# Design review: a minibinder against a flagellar FlbD family protein

Target, a flagellar FlbD family protein from Eubacteriales: MVDFEIRKGEDFMIRVTGMDKKRFMLNADHIEKIEEMPETIITLTNGKKYIVLESIEDVRNSVLEYKHKIFTYDI

Starting binder, 70 residues: PPPRKRVIVDLRVDEERGAADFLILMERGNTITVRYIRVPIAELPGEGSADERARALALRFAAEAVRELQ

In silico complex, binder last:
């Protein structure tokens, strides 16, 4: 399926909650990896790691929240 | 259990910044690897509008990511 929705540039910041229950913002453009083992660990491109209370699905959905048409392939 | 291998490509054409942004999520098990690629609209390959060229490139990125997960 190939349909696109074109959107103007938007802020790529996502809000997450640390293990100390403090909320903070991350630039989604700088996320390199998200793991759930079993806590959710976000690794940034600069090597910094954050443990967050949100699930891996919540973080993924936050990264994608602009509701673009998205290509999804299940292997 | 269902397969945990998935590729998602999020395409955004930002005319104000003159670029197409591609977020490529490669999901395997409990890990998501994220690749971010920004291509100036003027540098998008192929023929047609910026939108058409960006869509074609997104499909190529998706195909490449699928091959990487296999």
């Amino acid at each position: 399926m190939v349909d696109f929705e074109i959107r103007k540039g938007e802020d790529f910041m996502i809000r997450v909650t640390g293990m100390d229950k403090k909320r903070f913002m991350l630039n989604a453009d700088h996320i390199e990896k998200i793991e759930e083992m079993p806590e959710t660990i976000i690794t940034l491109t600069n090597g910094k790691k954050y443990i967050v209370l949100e699930s891996i699905e919540d973080v993924r959905n936050s990264v994608l929240e602009y509701k673009h048409k998205i290509f999804t392939y299940d292997i | 259990p269902p397969p945990r291998k998935r590729v998602i490509v999020d395409l955004r054409v930002d005319e104000e910044r003159g670029a197409a942004d591609f977020l490529i999520l490669m999901e395997r098990g409990n890990t998501i690897t994220v690749r971010y690629i920004r291509v100036p609209i003027a540098e998008l390959p192929g023929e047609g509008s910026a939108d058409e060229r960006a869509r074609a490139l997104a499909l190529r990125f998706a195909a490449e990511a699928v091959r990487e997960l296999q």

The site offers two strand edges. Binder strand 1 pairs with the target's C-terminal stretch, F71 to I75, and binder strand 3 with target E32 to E36. A target helix presents I56, R60, V63 and L64 to the binder's sheet, while the binder's helix rests against target F71, Y73 and I75.

All structures and binding changes here are computed predictions, with nothing measured at the bench. Each round makes replacements in the reference, the best binder up to that point, and is judged against it.

## Round 1: V7L/I32E/V66Y

Binder V7 pairs with the backbone of target Y73, and binder V66 touches target Y73 and I75. Binder I32 pairs with target I34 and lies against I56 and R60. Predicted affinity falls steeply, and the variant has no reliable placement. A carboxylate beside hydrophobic target I56 is a plausible cause, though the other replacements may contribute.

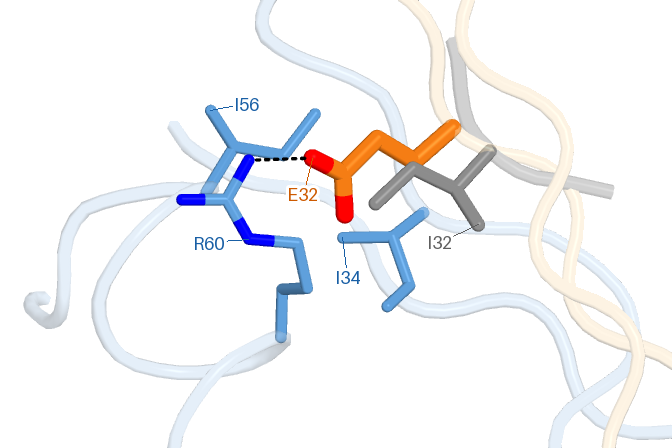
I32E near target I34, I56 and R60, with the old side chain gray, the new one orange and target residues blue. Throughout, dashed lines are the polar contacts of just the one model drawn; the description keeps to bonds found in a majority of the models.

## Round 2: R12H/E16K/L69A

Binder R12 touches target F12, Y66 and H68, hydrogen bonding to Y66. Binder L69 meets target I75, while binder E16 has no lasting partner. Predicted affinity is essentially unchanged, so the reference stays. None of the new residues holds a contact, which suggests the old ones are dispensable.

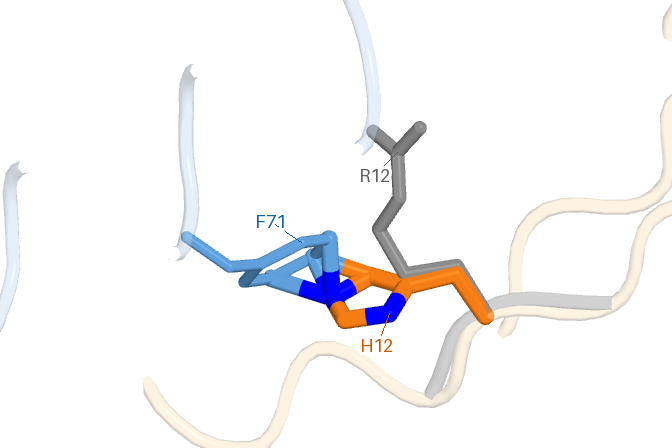
R12H with target F71, the old binder superimposed on the new pose.

## Round 3: P3M/V7Y/V34W

Binder P3 makes no stable contact, and binder V7 pairs with target Y73. Binder V34 pairs with target E32 and touches I31. The variant underperforms in silico, and its binding mode is uncertain. Large aromatics may crowd the paired strands, but neither is tested separately.

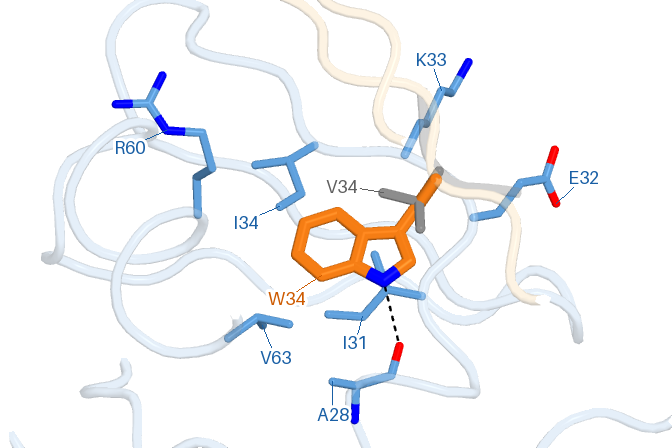
V34W among target I31, E32, K33, I34, R60 and V63.

## Round 4: D21R/E27D/I32T

Binder D21 grazes target F12, binder E27 forms a salt bridge with target R60, and binder I32 covers target I56 and R60. The combination is expected to hurt. No dependable complex emerges; perhaps the shorter side chains at binder 27 and 32 reach that patch less well.

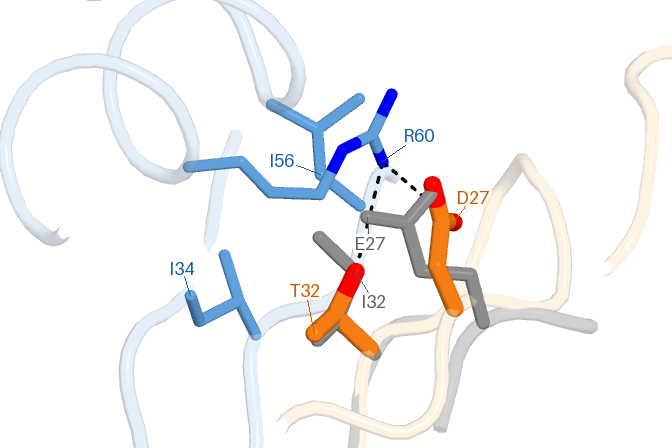
I32T and E27D beside target I34, I56 and R60.

## Round 5: V9W

Binder V9 holds target F71 through a backbone hydrogen bond. The replacement performs about the same in silico and is not kept. Tryptophan preserves the bond and leans on target F71, but binder A58 and L59 lose that ring, so gain and loss may cancel.

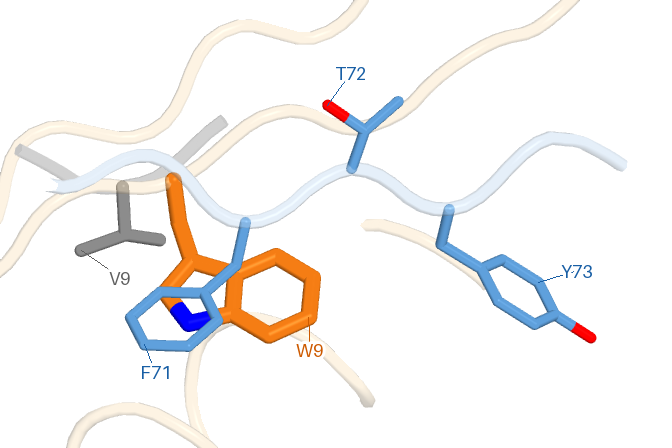
V9W beside target F71, T72 and Y73.

## Round 6: I32Y/R38V/V66M

Binder I32 sits on target I56 and R60, and binder V66 on target Y73 and I75; binder R38 has no regular partner. Predicted affinity falls sharply. Without a trustworthy pose the cause is open, although tyrosine may be too bulky for binder position 32.

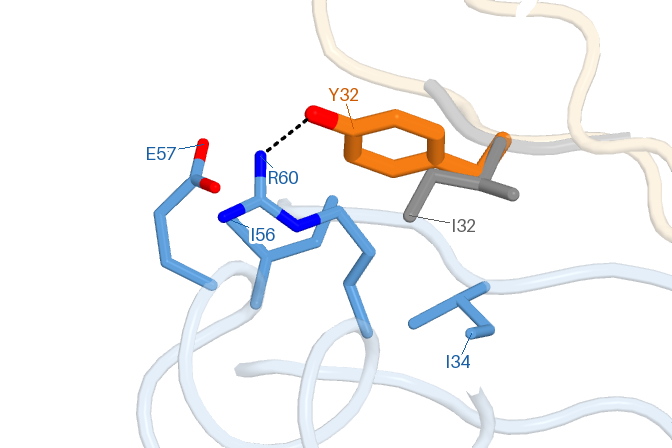
I32Y with target I34, I56, E57 and R60.

## Round 7: V9I/R12K/I32L

Binder V9 pairs with target F71, binder R12 reaches target F12, Y66 and H68, and binder I32 meets target I56 and R60. The set underperforms in silico and cannot be placed with confidence. All three changes are conservative, but leucine lacks the strand-favoring beta branch of isoleucine, which may matter.

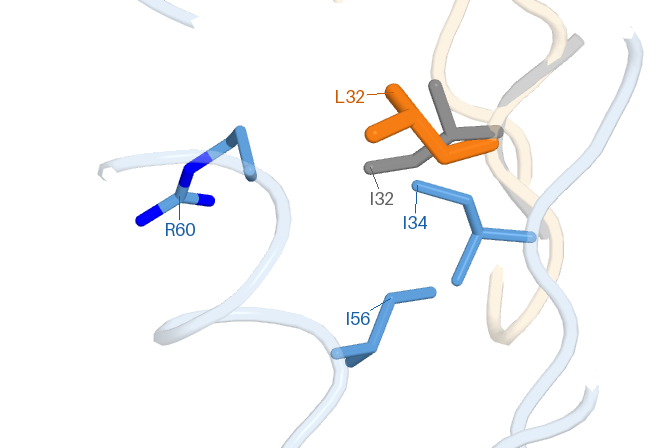
I32L next to target I34, I56 and R60.

## Round 8: I32Q

Binder I32, paired with target I34 and resting on I56 and R60, now changes alone. Predicted affinity falls a long way, and no reliable pose remains. This isolates the position: a flexible polar side chain probably cannot replace isoleucine against target I56 and the aliphatic stem of R60.

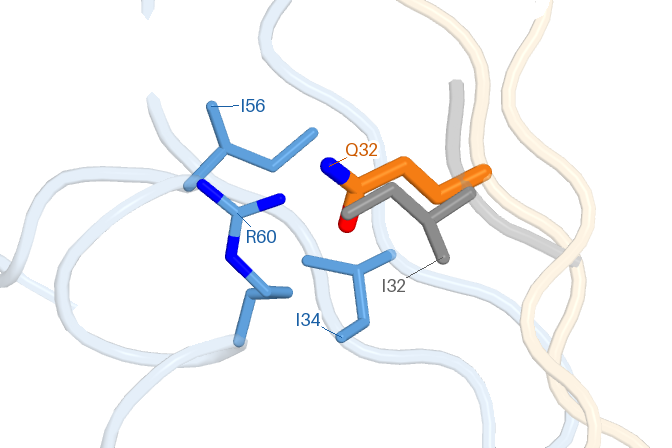
I32Q, overlaid on the earlier design's pose, with target I34, I56 and R60.

## Round 9: D10S

Binder D10 lies against target L64 and H68, hydrogen bonding to the histidine. The variant outperforms the reference in silico by a wide margin and takes its place. Serine touches target K67, and neighboring binder L11 gains a backbone hydrogen bond to target H68. A small neutral residue probably lets strand 1 settle against this loop and avoids burying a charge beside target L64.

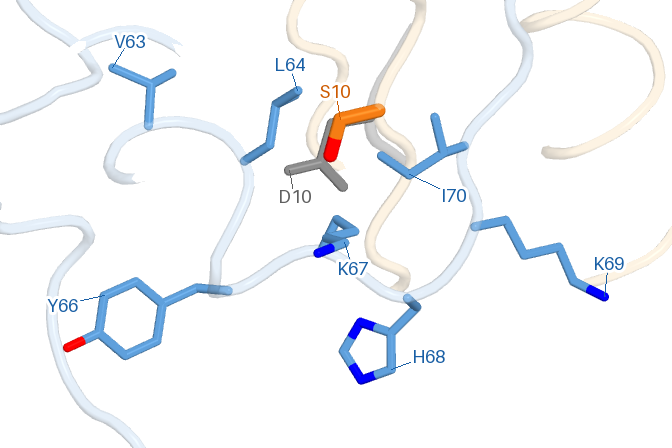
D10S beside target V63, L64 and Y66 through I70.

## Round 10: I8T/L11Y/A65G

Binder I8 touches target L64, binder L11 bonds to the backbone of target H68 and K69, and binder A65 has no persistent contact. Predicted affinity rises, and all three replacements are carried forward.

The threonine stays on target L64 and adds a hydrogen bond to R60. The tyrosine keeps the backbone bond to target K69 and lies against K69 and F71. Binder D51 gains a salt bridge to target K69, while binder R6 loses one to target D74. Either the new hydroxyl bond or the aromatic packing could explain the gain.

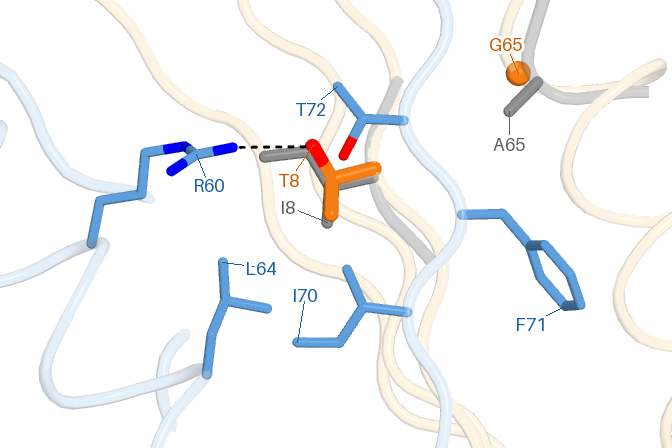
I8T and A65G with target R60, L64, I70, F71 and T72.

## Round 11: V7T/E27R/D51K

Binder V7 pairs with target Y73, while binder E27 and D51 form salt bridges with target R60 and K69, respectively. These replacements are expected to hurt badly. The binder shifts: the arginine bridges to target E57, the lysine reaches target Y73, and strand 1 slips out of register. Reversing two charges that face basic residues likely destabilizes the original arrangement.

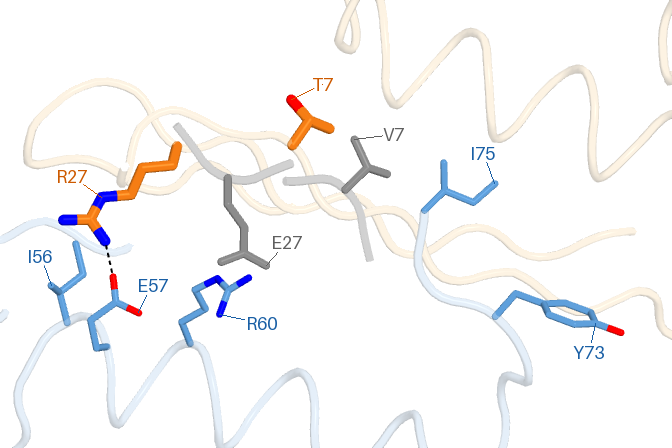
E27R and V7T with target I56, E57, R60, Y73 and I75.

## Round 12: S10D/V34P/Y36A

Binder S10 touches target K67 and I70, binder V34 pairs with target E32, and binder Y36 rests on target D29. Predicted affinity falls heavily. Aspartate again meets target L64, and alanine scarcely reaches target D29. Proline, which has no amide hydrogen, loses the backbone bond to target E32. Any of these could be costly.

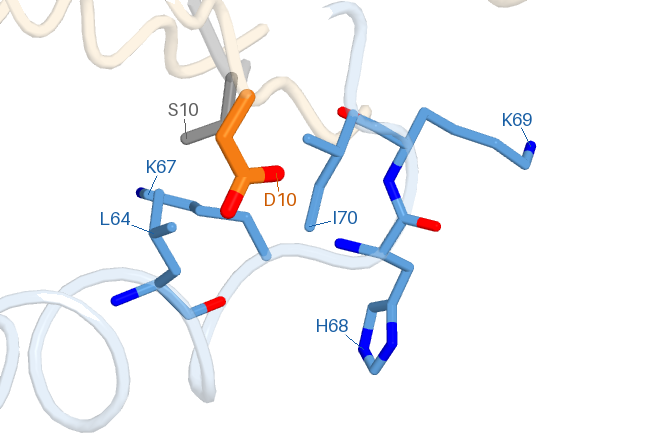
S10D near target L64 and K67 through I70.

## Round 13: S10D/Y36R/L59R

In the reference, binder S10 meets target K67 and I70, binder Y36 meets target D29, and binder L59 meets target F71. The variant greatly underperforms in silico. Binder R36 bonds to the backbone of target A28, D29 and I31, and binder R59 still touches target F71. The aspartate only brushes the target, making the loss of serine a reasonable suspect.

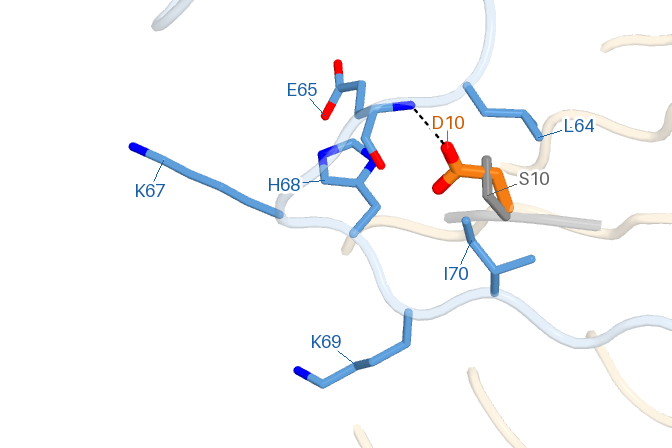
S10D with target L64, E65 and K67 through I70.

## Round 14: E27L/T31E/V34P

Binder E27 bridges to target R60, binder T31 lies on target K33 and E35, and binder V34 pairs with target E32. A large fall in predicted affinity follows. The bridge and that backbone bond vanish, the new glutamate faces the like charge of target E35, and strand 1 moves to the target's N-terminus. Several anchors probably weaken at once.

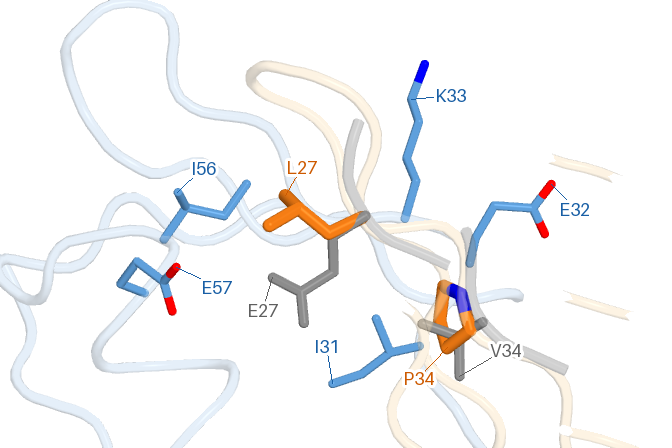
V34P and E27L with target I31, E32, K33, I56 and E57, the old binder superimposed on the new pose.

## Round 15: I32W

Binder I32 still pairs with target I34 and contacts I56 and R60. Tryptophan alone is expected to hurt severely, leaving no credible bound arrangement. Hydrophobicity appears insufficient here; size and shape seem to count too.

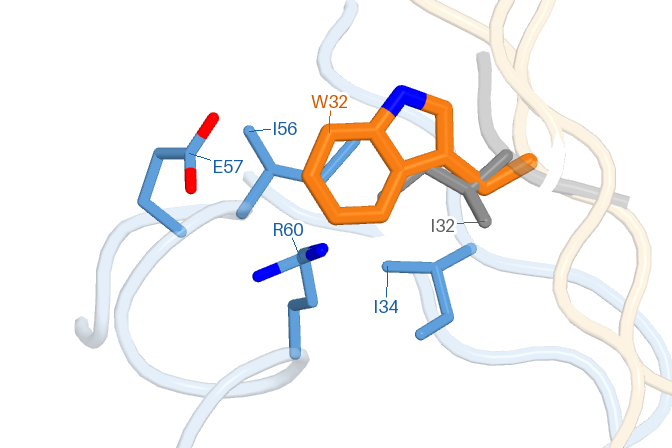
I32W beside target I34, I56, E57 and R60.

## Round 16: T8I/S10D/T33E

Binder T8 hydrogen bonds to target R60, binder S10 touches target K67 and I70, and binder T33 skims target E32 and K33. In silico, the variant underperforms by a wide margin. Isoleucine contacts target L64 but cannot make the hydrogen bond, aspartate returns against the same leucine, and glutamate stays peripheral. The result fits a reversal of the D10S gain, possibly compounded by the other replacements.

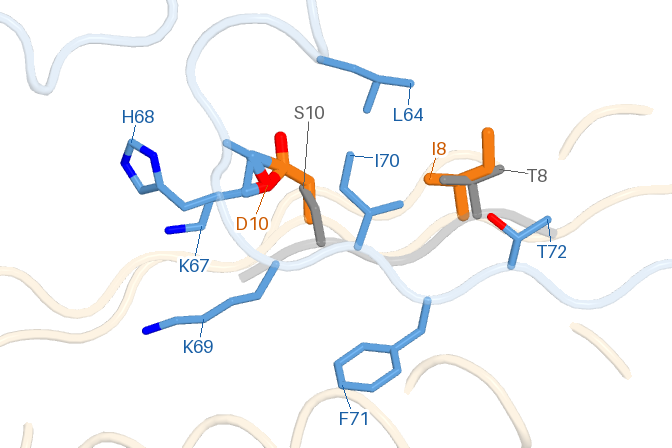
S10D and T8I with target L64 and K67 through T72.

## Round 17: Y36R

Binder Y36 rests on target D29. With arginine there, predicted affinity falls. The new side chain forms a salt bridge with target D29 and bonds to the backbone of A28, D29 and I31, so its own contacts do not explain the result. The cost may lie elsewhere, as binder L23 and E27 lose their packing against target V63 and R60.

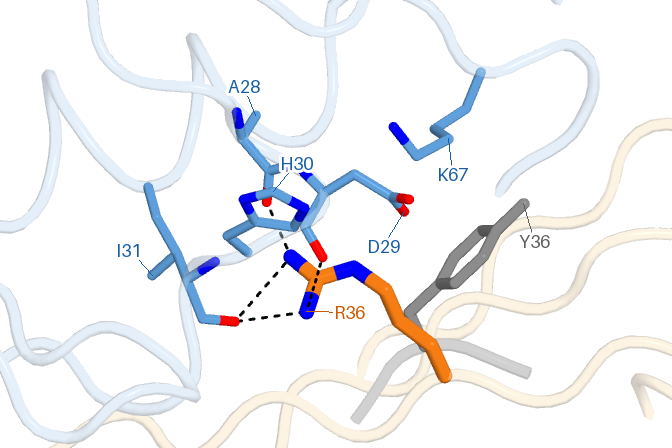
Y36R among target A28, D29, H30, I31 and K67.

## Round 18: R4K/Y11F/E27K

Binder R4 and E27 form salt bridges with target E57 and R60, respectively, and binder Y11 lies against target K69 and F71. The trio is expected to hurt greatly. Phenylalanine preserves the tyrosine's contacts, whereas neither lysine makes a salt bridge. The lost charge pairs are therefore the likelier cause.

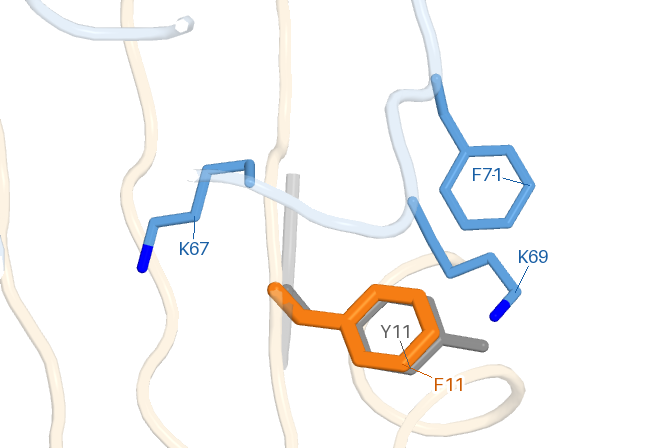
Y11F near target K67, K69 and F71.

## Round 19: V9W/A19V/T33Q

Binder V9 pairs with target F71, binder A19 has no stable contact, and binder T33 grazes target E32 and K33. The variant outperforms the reference in silico and replaces it.

Tryptophan keeps the backbone bond and spreads across target F71, T72 and Y73, while the valine and glutamine add no contacts. Binder S10 gains a bond to the backbone of target K69 as binder Y11 loses its own, and binder V66 regains target Y73. Broader tryptophan packing is a plausible reason, but V9W alone is neutral in round 5, so the benefit may depend on the accompanying or earlier replacements.

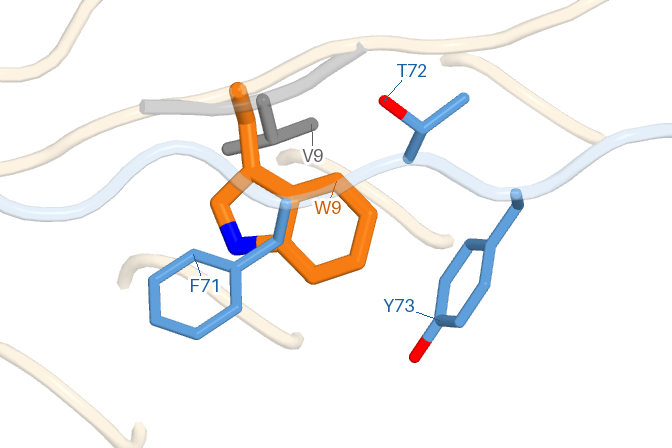
V9W with target F71, T72 and Y73.

## The design with I8T/V9W/D10S/L11Y/A19V/T33Q/A65G

The best design combines rounds 9, 10 and 19. It far outperforms the start in silico and has a confidently predicted interface.

Final sequence: PPPRKRVTWSYRVDEERGVADFLILMERGNTIQVRYIRVPIAELPGEGSADERARALALRFAAEGVRELQ

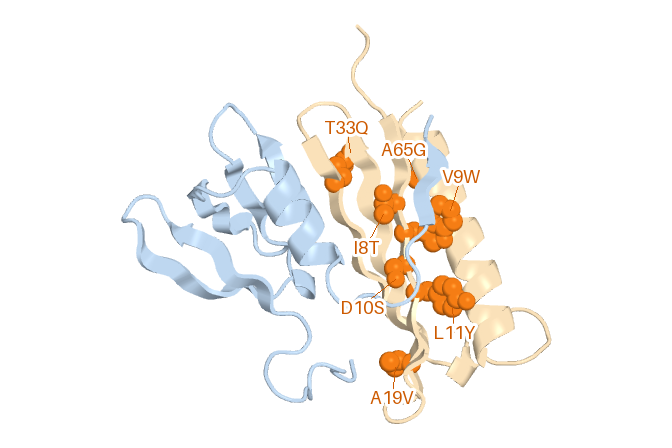
The whole final complex, with the target pale blue, the binder pale orange and side chains that differ from the start as orange spheres.

The predictions favor a binder that pairs with both strand edges: binder positions 5, 7 and 9 with target I75, Y73 and F71, and binder positions 30, 32 and 34 with target E36, I34 and E32. Isoleucine at binder 32, against target I56 and R60, is the clearest requirement. Glutamine and tryptophan each sharply lower predicted affinity, and every combination that replaces it also underperforms.

On strand 1, the best-supported gain is small, neutral serine in place of aspartate at position 10. Threonine at 8, bonding to target R60, and aromatics at 9 and 11, around target F71, are also favored, though only as parts of combinations. An acid facing target R60, as binder E27 provides, appears valuable but is never tested alone. Binder L23 and L25 supply hydrophobic cover for target V63 and L64 and are never varied, while the contacts of binder R12 and L69 seem optional.

The predictions argue against aspartate at binder 10 and arginine in place of tyrosine at binder 36. Less directly, they also disfavor positive charge at binder 27 and proline at binder 34, where the backbone pairs with the target's strand.